User: The target is a GRAM domain-containing protein from Salinicoccus.

Target sequence: MSETIVKKGTANLWYGIHSVKGKLFLTATRLIHEPGMMQVKKTRTEIMLEDVEKVRPVNNMFGKIPIPNGLRVTTAQGEEYQFVVNRRKDWAKKVEEAMGALSREAAGK

Starting minibinder: SSVVEFHRRRFYEFMREARANAAKEDDPEEVLANHVVGFLEDVYQELMPHSPKEQREVLEMLSRLVDEKLAGEYPKLHDLVQELIKEAAEMLQ

Predicted complex (target, then binder):
């Protein structure tokens, strides 16, 4: 089913010491990272919001240098996804709002 | 050296494309910053297997190019990137 996109933007998905450049999309039920056309790895990453435990702004570290551009998504299964996004506090707010809406819908309240 | 010239060309091509992409955004400096940081992460990784001399030469060249391209227009980004280059040099030692 095609879902309405709530928010989208340029995002790099961090894998330890390197990243996959692409775009991040938020819908009512998921976060989707689509790699850019220049990436060797073209794997689309989907995170169901029902699985998300928390979303937090974090610093990415380059050695000792903190770079305040990270957004960490942690799932109930213990997986962590770390994105570099513009206006990361806006992203966190929008994801949390979608999580809350989904949770209320599931509870029937 | 060929390693230095490879990364010099890579930087110019990267900067041209990154500036063009950033110009399309509401906050061009933030977008450019994220691109430049990603570029430095990639270069740092690719420099690891090279000799200390080649590593130093590439990082010194990049520091000069960063002055050329960023110091006037994006002074805060310039300062951050210079700190990242220094950190890369320290981590490679």
């Amino acid at each position: 089913m095609s879902e309405t996109i709530v928010k989208k933007g340029t995002a790099n998905l961090w894998y330890g010491i390197h990243s996959v450049k692409g775009k991040l999309f938020l819908t009512a039920t998921r976060l989707i990272h689509e790699p850019g056309m220049m990436q060797v790895k073209k794997t689309r990453t989907e995170i169901m919001l029902e699985d998300v435990e928390k979303v937090r702004p974090v610093n990415n570290m380059f050695g000792k240098i903190p770079i305040p551009n990270g957004l960490r998504v942690t799932t109930a299964q213990g997986e962590e996804y770390q994105f570099v996004v513009n206006r990361r506090k806006d992203w966190a707010k929008k994801v949390e709002e979608a999580m809350g809406a989904l949770s209320r819908e599931a509870a029937g309240k | 050296s060929s390693v230095v010239e490879f990364h010099r060309r890579r930087f110019y091509e990267f900067m041209r494309e990154a500036r063009a992409n950033a110009a399309k955004e509401d906050d061009p400096e933030e977008v450019l910053a994220n691109h430049v940081v990603g570029f430095l992460e990639d270069v740092y990784q690719e420099l690891m297997p090279h000799s200390p001399k080649e590593q130093r030469e590439v990082l010194e060249m990049l520091s000069r190019l960063v002055d050329e391209k960023l110091a006037g227009e994006y002074p805060k980004l310039h300062d951050l990137v210079q700190e990242l280059i220094k950190e890369a040099a320290e981590m490679l030692q």

Advisor: Every structure and binding outcome discussed here is computed, not measured.

User: What does N21E do to the binder?

Advisor: Asn21, in helix 1, has no steady contact with the target. The variant is a better predicted binder and becomes the reference, the design that substitutions build on and are compared with. Glu21 finds no steady partner either, but binder Leu40 now meets target Phe62, and binder Tyr44 meets target Ile17. The benefit may be indirect.

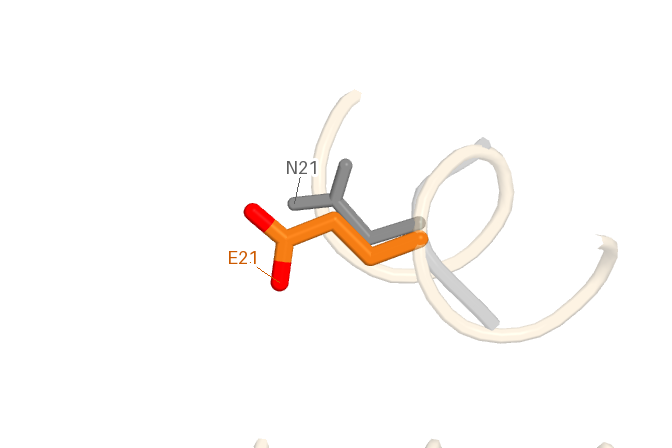
N21E, with the old binder laid onto the new pose: the old side chain is gray, the new one orange, and target residues, otherwise blue, are too distant to appear. In every panel, a dashed line is a polar contact in that particular model; the description keeps to bonds found in a majority of the models.

User: What about N34W/E87S?

Advisor: Asn34, in helix 2, hydrogen-bonds to target Asn69, Asn86 and the Val85 backbone, and touches Val84. Glu87, in helix 4, lies along target residues Phe62 to Ile65 and bonds to the Lys64 backbone. The variant ranks far worse, with no reliable bound pose. Tryptophan may be too bulky for asparagine's polar site, though either substitution could contribute.

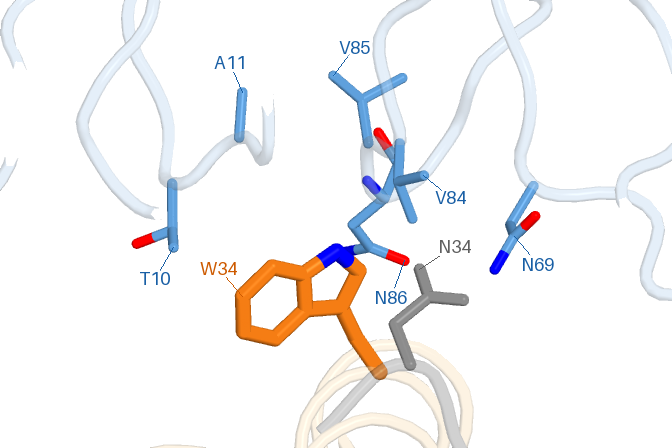
N34W among target residues including Asn69, Val84, Val85 and Asn86.

User: And E41I/E87S?

Advisor: Glu41, in helix 2, rests against target Trp14 and Phe62, and Glu87 has the contacts just described. Computed binding goes down. Ile41 keeps both aromatic partners, while Ser87 reaches only target Phe62, bonding to its backbone. Binder Asn34 also loses its bond to target Asn69. Serine's shorter reach is a plausible cause, but its effect is not isolated.

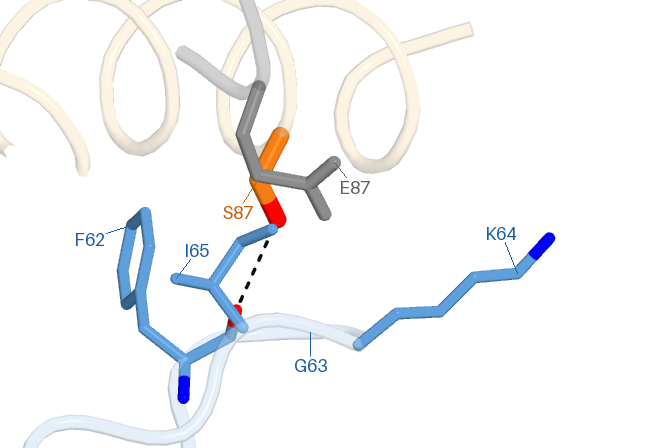
E87S beside target Phe62, Gly63, Lys64 and Ile65.

User: How does E25D/D26F fare?

Advisor: Glu25 and Asp26 sit in a binder loop and only graze target Arg87. The ranking is about the same, so the reference stays. Asp25 remains peripheral and Phe26 leans on Arg87, while binder Tyr44 loses target Ile17. The gain and loss may offset each other.

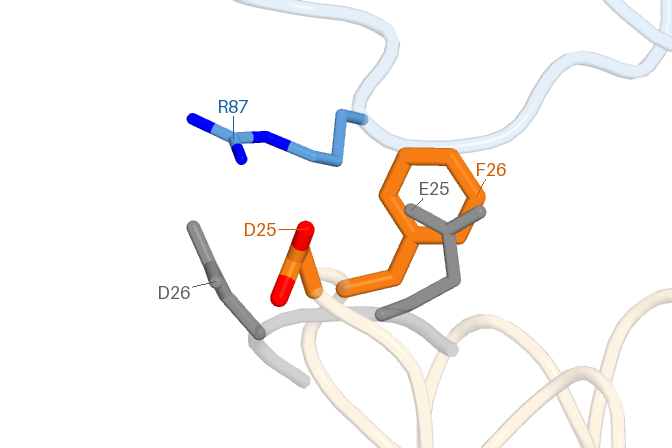
E25D/D26F near target Arg87.

User: What happens with E41A/A88V?

Advisor: Glu41 touches target Trp14 and Phe62, and Ala88, in helix 4, also touches Phe62. Computed binding goes up sharply, making this the reference. Ala41 keeps Trp14, Val88 keeps Phe62, and binder Val37 now reaches both rings. Removing a charge beside these aromatics and enlarging a nonpolar side chain probably improves the hydrophobic fit, although neither substitution can be credited alone.

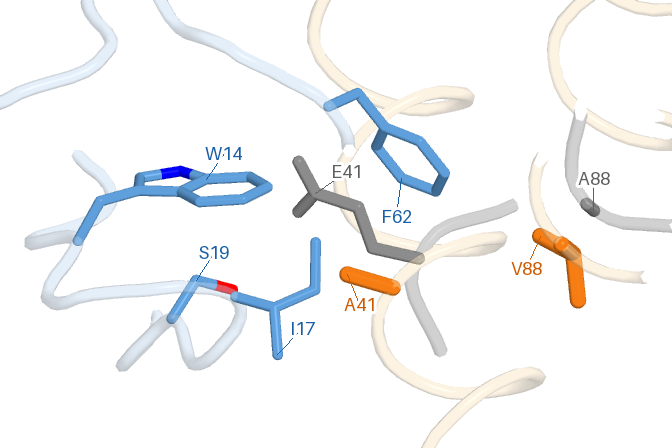
E41A/A88V with target Trp14, Ile17, Ser19 and Phe62.

User: What about Q45N/M48K?

Advisor: Both are in helix 2, where Gln45 contacts target His18 and Met48 has no consistent partner. The variant ranks better, and both substitutions are carried forward. Asn45 hydrogen-bonds to the backbone of target Ile17, while Lys48 stays unengaged. The shorter amide may be well placed for that bond, but a contribution from Lys48 cannot be excluded.

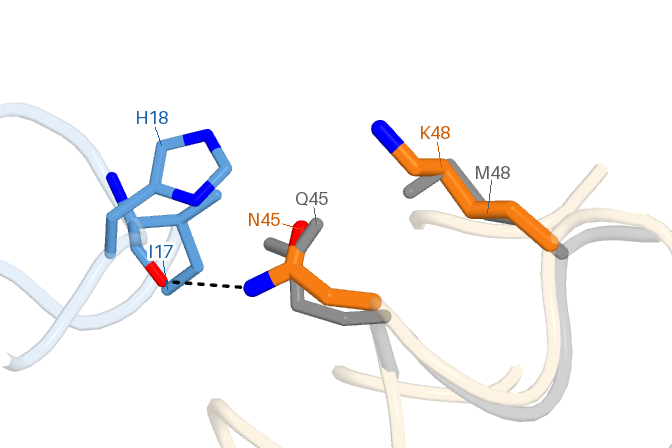
Q45N/M48K with target Ile17 and His18.

User: What does E83A do?

Advisor: Glu83, in helix 4, lies against target Ile65 in this reference. Computed binding is essentially unchanged, and the substitution is not kept. Ala83 hardly reaches Ile65, which suggests that this contact adds little.

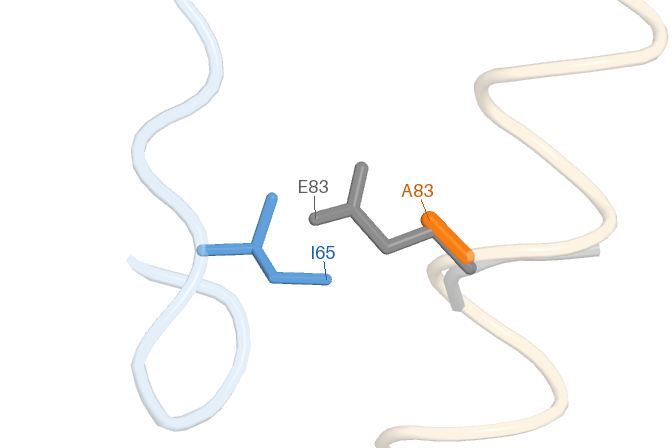
E83A beside target Ile65.

User: And E21M/L84R?

Advisor: Binder Glu21 by now hydrogen-bonds to target Thr10. Leu84, in helix 4, nestles against target Phe62, Ile65 and Ile67. This is a far poorer predicted binder, and it cannot be confidently placed on the target. Forcing a charged arginine into a hydrophobic patch is the likelier cause, though losing the glutamate may also matter.

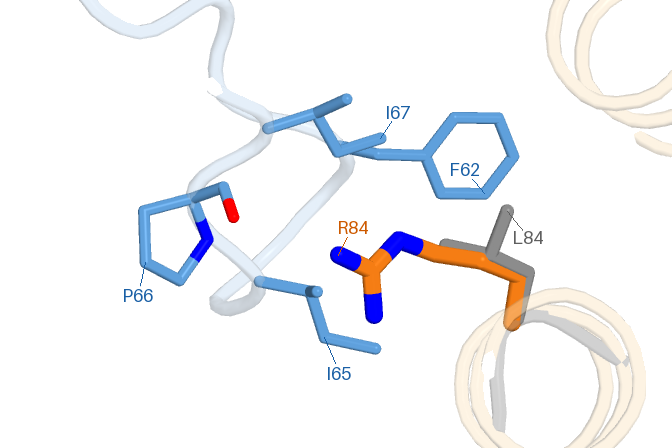
L84R, with the variant laid onto the earlier design's pose, near target Phe62, Ile65, Pro66 and Ile67.

User: How does D26E compare?

Advisor: Asp26, in the binder loop, forms a salt bridge with target Arg87 in the current reference. The variant ranks about level and is set aside. Glu26 keeps the charge but only brushes Arg87, so the bridge appears dispensable.

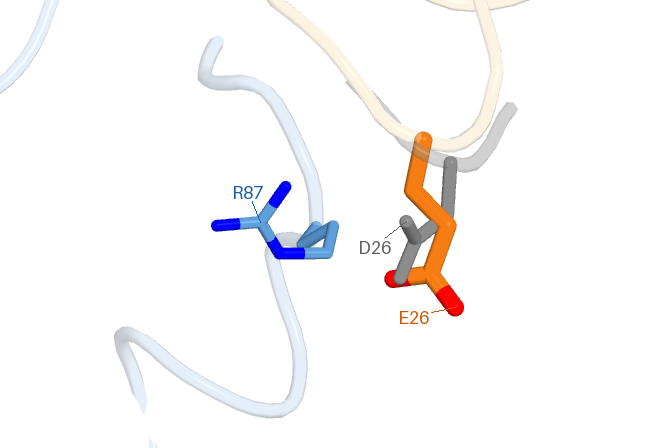
D26E near target Arg87.

User: What about E60R/E83R?

Advisor: Glu60, in helix 3, makes no lasting target contact, and Glu83 touches target Ile65. Computed binding holds steady, leaving the reference in place. Arg60 gains no partner and Arg83 still meets Ile65, while binder Glu90 loses its salt bridge to target Lys64. Both positions seem peripheral enough to tolerate a reversed charge.

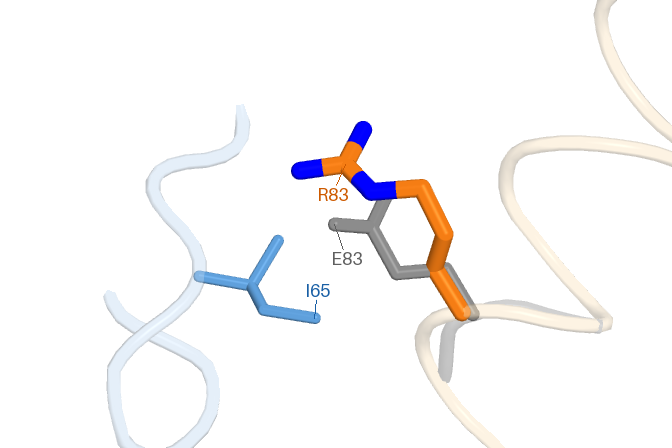
E83R beside target Ile65.

User: What happens with N34S?

Advisor: Asn34 bonds to target Asn69, Asn86 and the Val85 backbone while resting on Val84. Computed binding goes down steeply. Ser34 only skims target Asn12, Asn69 and Val84, and binder Glu30 loses its bond to the target's Arg87 backbone. This single substitution shows that the predictions depend on Asn34. Its amide both donates and accepts hydrogen bonds, and serine is probably too short to reach the same partners.

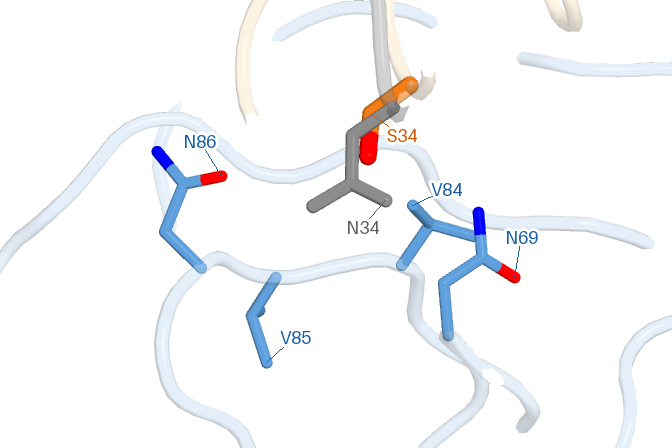
N34S with target Asn69, Val84, Val85 and Asn86.

User: And E30Q/Y44M?

Advisor: In helix 2, Glu30 bonds to the backbone of target Arg87, and Tyr44 sits against target Ile17. The result is a poorer predicted binder. Gln30 loses that bond and merely grazes target Asn69. Met44 retains Ile17, but binder Ala41 and Met91 lose touch with it. A neutral amide may accept the backbone bond less well than a carboxylate, or looser packing around Ile17 may be responsible.

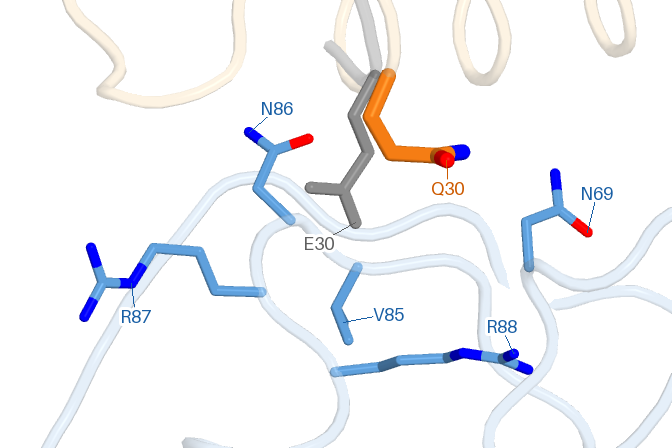
E30Q among target residues including Asn69, Asn86 and Arg87.

User: What does G38V do?

Advisor: Gly38, in helix 2, makes only faint contact with target Asn12, Trp14 and Ser19. The variant ranks worse. Val38 presses on target Asn12 and Lys21, while binder Leu84 loses target Ile67. A branched side chain here may act as a wedge, disturbing the fit elsewhere.

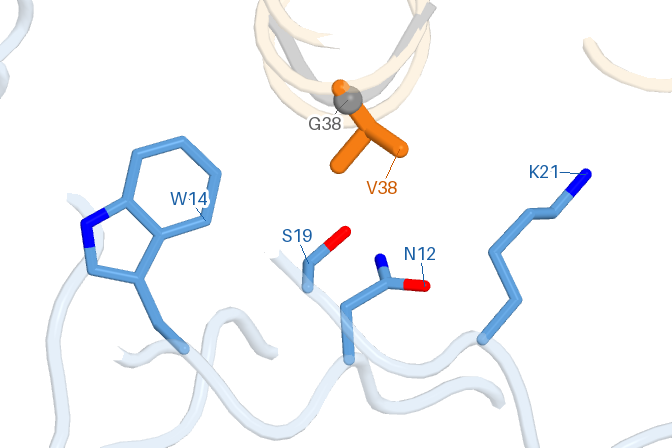
G38V with target Asn12, Trp14, Ser19 and Lys21.

User: How about E90K?

Advisor: Glu90, in helix 4, forms a salt bridge with target Lys64. Predicted binding is much the same, and the reference stands. Lys90 has no steady partner, while binder Met91 picks up target Gly63. The bridge may be exposed to water, where charge pairs often contribute little.

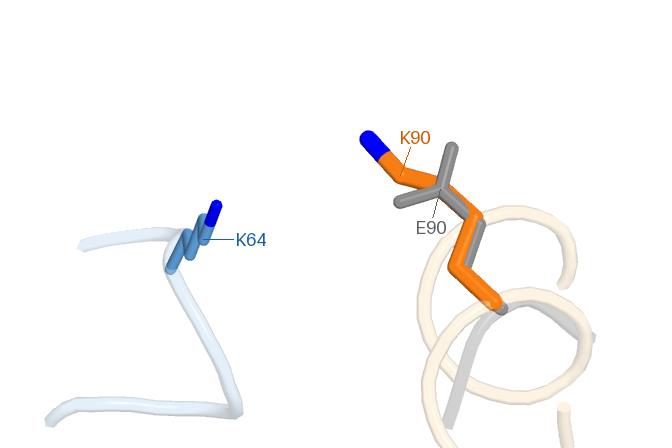
E90K near target Lys64.

User: And E83R by itself?

Advisor: Glu83 contacts target Ile65. The variant ranks alongside the reference and is not carried forward. Arg83 preserves the contact, presumably through its aliphatic stem, while binder Asp26 loses its bridge to target Arg87. With glutamate, alanine and arginine all comparable, position 83 looks permissive.

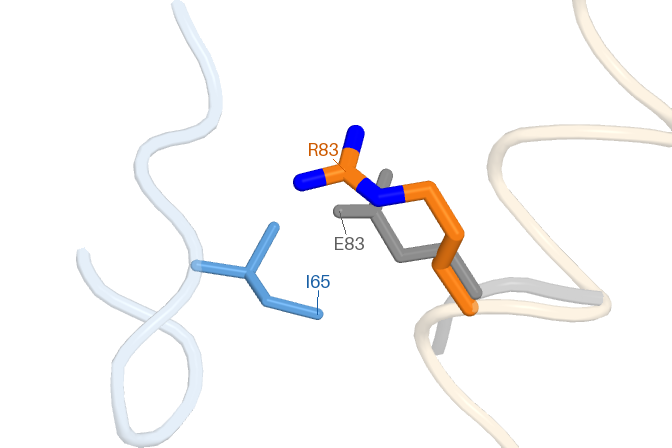
E83R with target Ile65.

User: What happens with F14M?

Advisor: Phe14, in helix 1, has no regular contact with the target. Computed binding goes up, and the variant becomes the reference. Met14 has none either, but binder Glu21 gains a hydrogen bond to target Asn86, and binder Glu30 settles against the same residue. Flexible methionine may let the helices adjust, though the contacts do not establish why it helps.

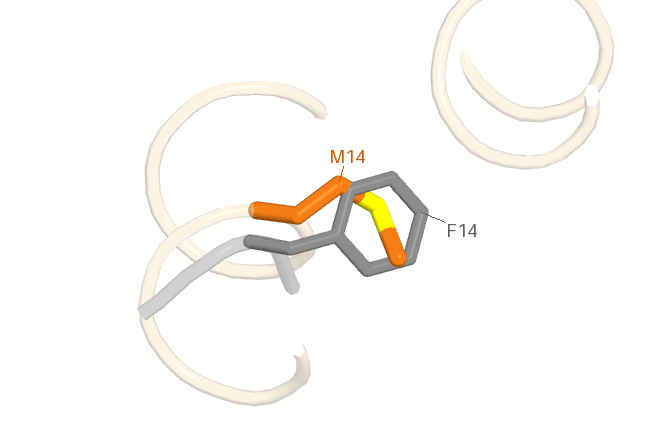
F14M, with no target residue close enough to be drawn.

User: Which design ranks best overall?

Advisor: The one carrying F14M/N21E/E41A/Q45N/M48K/A88V. It is a far better predicted binder than the start, and its interface is modelled with confidence.

Final sequence: SSVVEFHRRRFYEMMREARAEAAKEDDPEEVLANHVVGFLADVYNELKPHSPKEQREVLEMLSRLVDEKLAGEYPKLHDLVQELIKEVAEMLQ

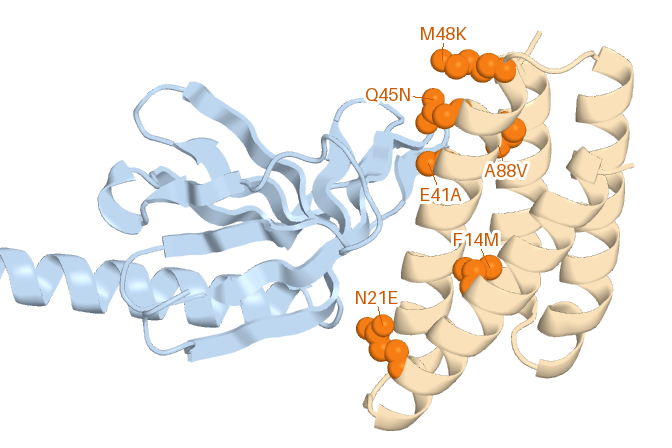
The final complex, with the target pale blue, the binder pale orange and side chains that differ from the start as orange spheres.

User: What does this target want from a binder?

Advisor: The predictions favor nonpolar side chains from helices 2 and 4 covering target Trp14, Ile17, Phe62, Ile65 and Ile67. Binder Val37, Leu40, Tyr44, Leu84 and Met91 supply that surface, together with the pairing of a small Ala41 and a branched Val88.

They also favor well-placed hydrogen bonds, above all from binder Asn34 to target Asn69, Asn86 and the Val85 backbone. Binder Glu30, Asn45 and Glu87 bond to the target backbone at Arg87, Ile17 and Lys64 respectively, although their support comes from paired substitutions. In helix 1, Met14 and Glu21 each help individually.

Binder positions 25, 26, 60, 83 and 90 tolerate the substitutions tried, and the salt bridges at 26 and 90 seem optional. The predictions argue against replacing Asn34 or adding bulk at Gly38 and, less certainly, against putting a charge at 84, shortening Glu87 or neutralizing Glu30.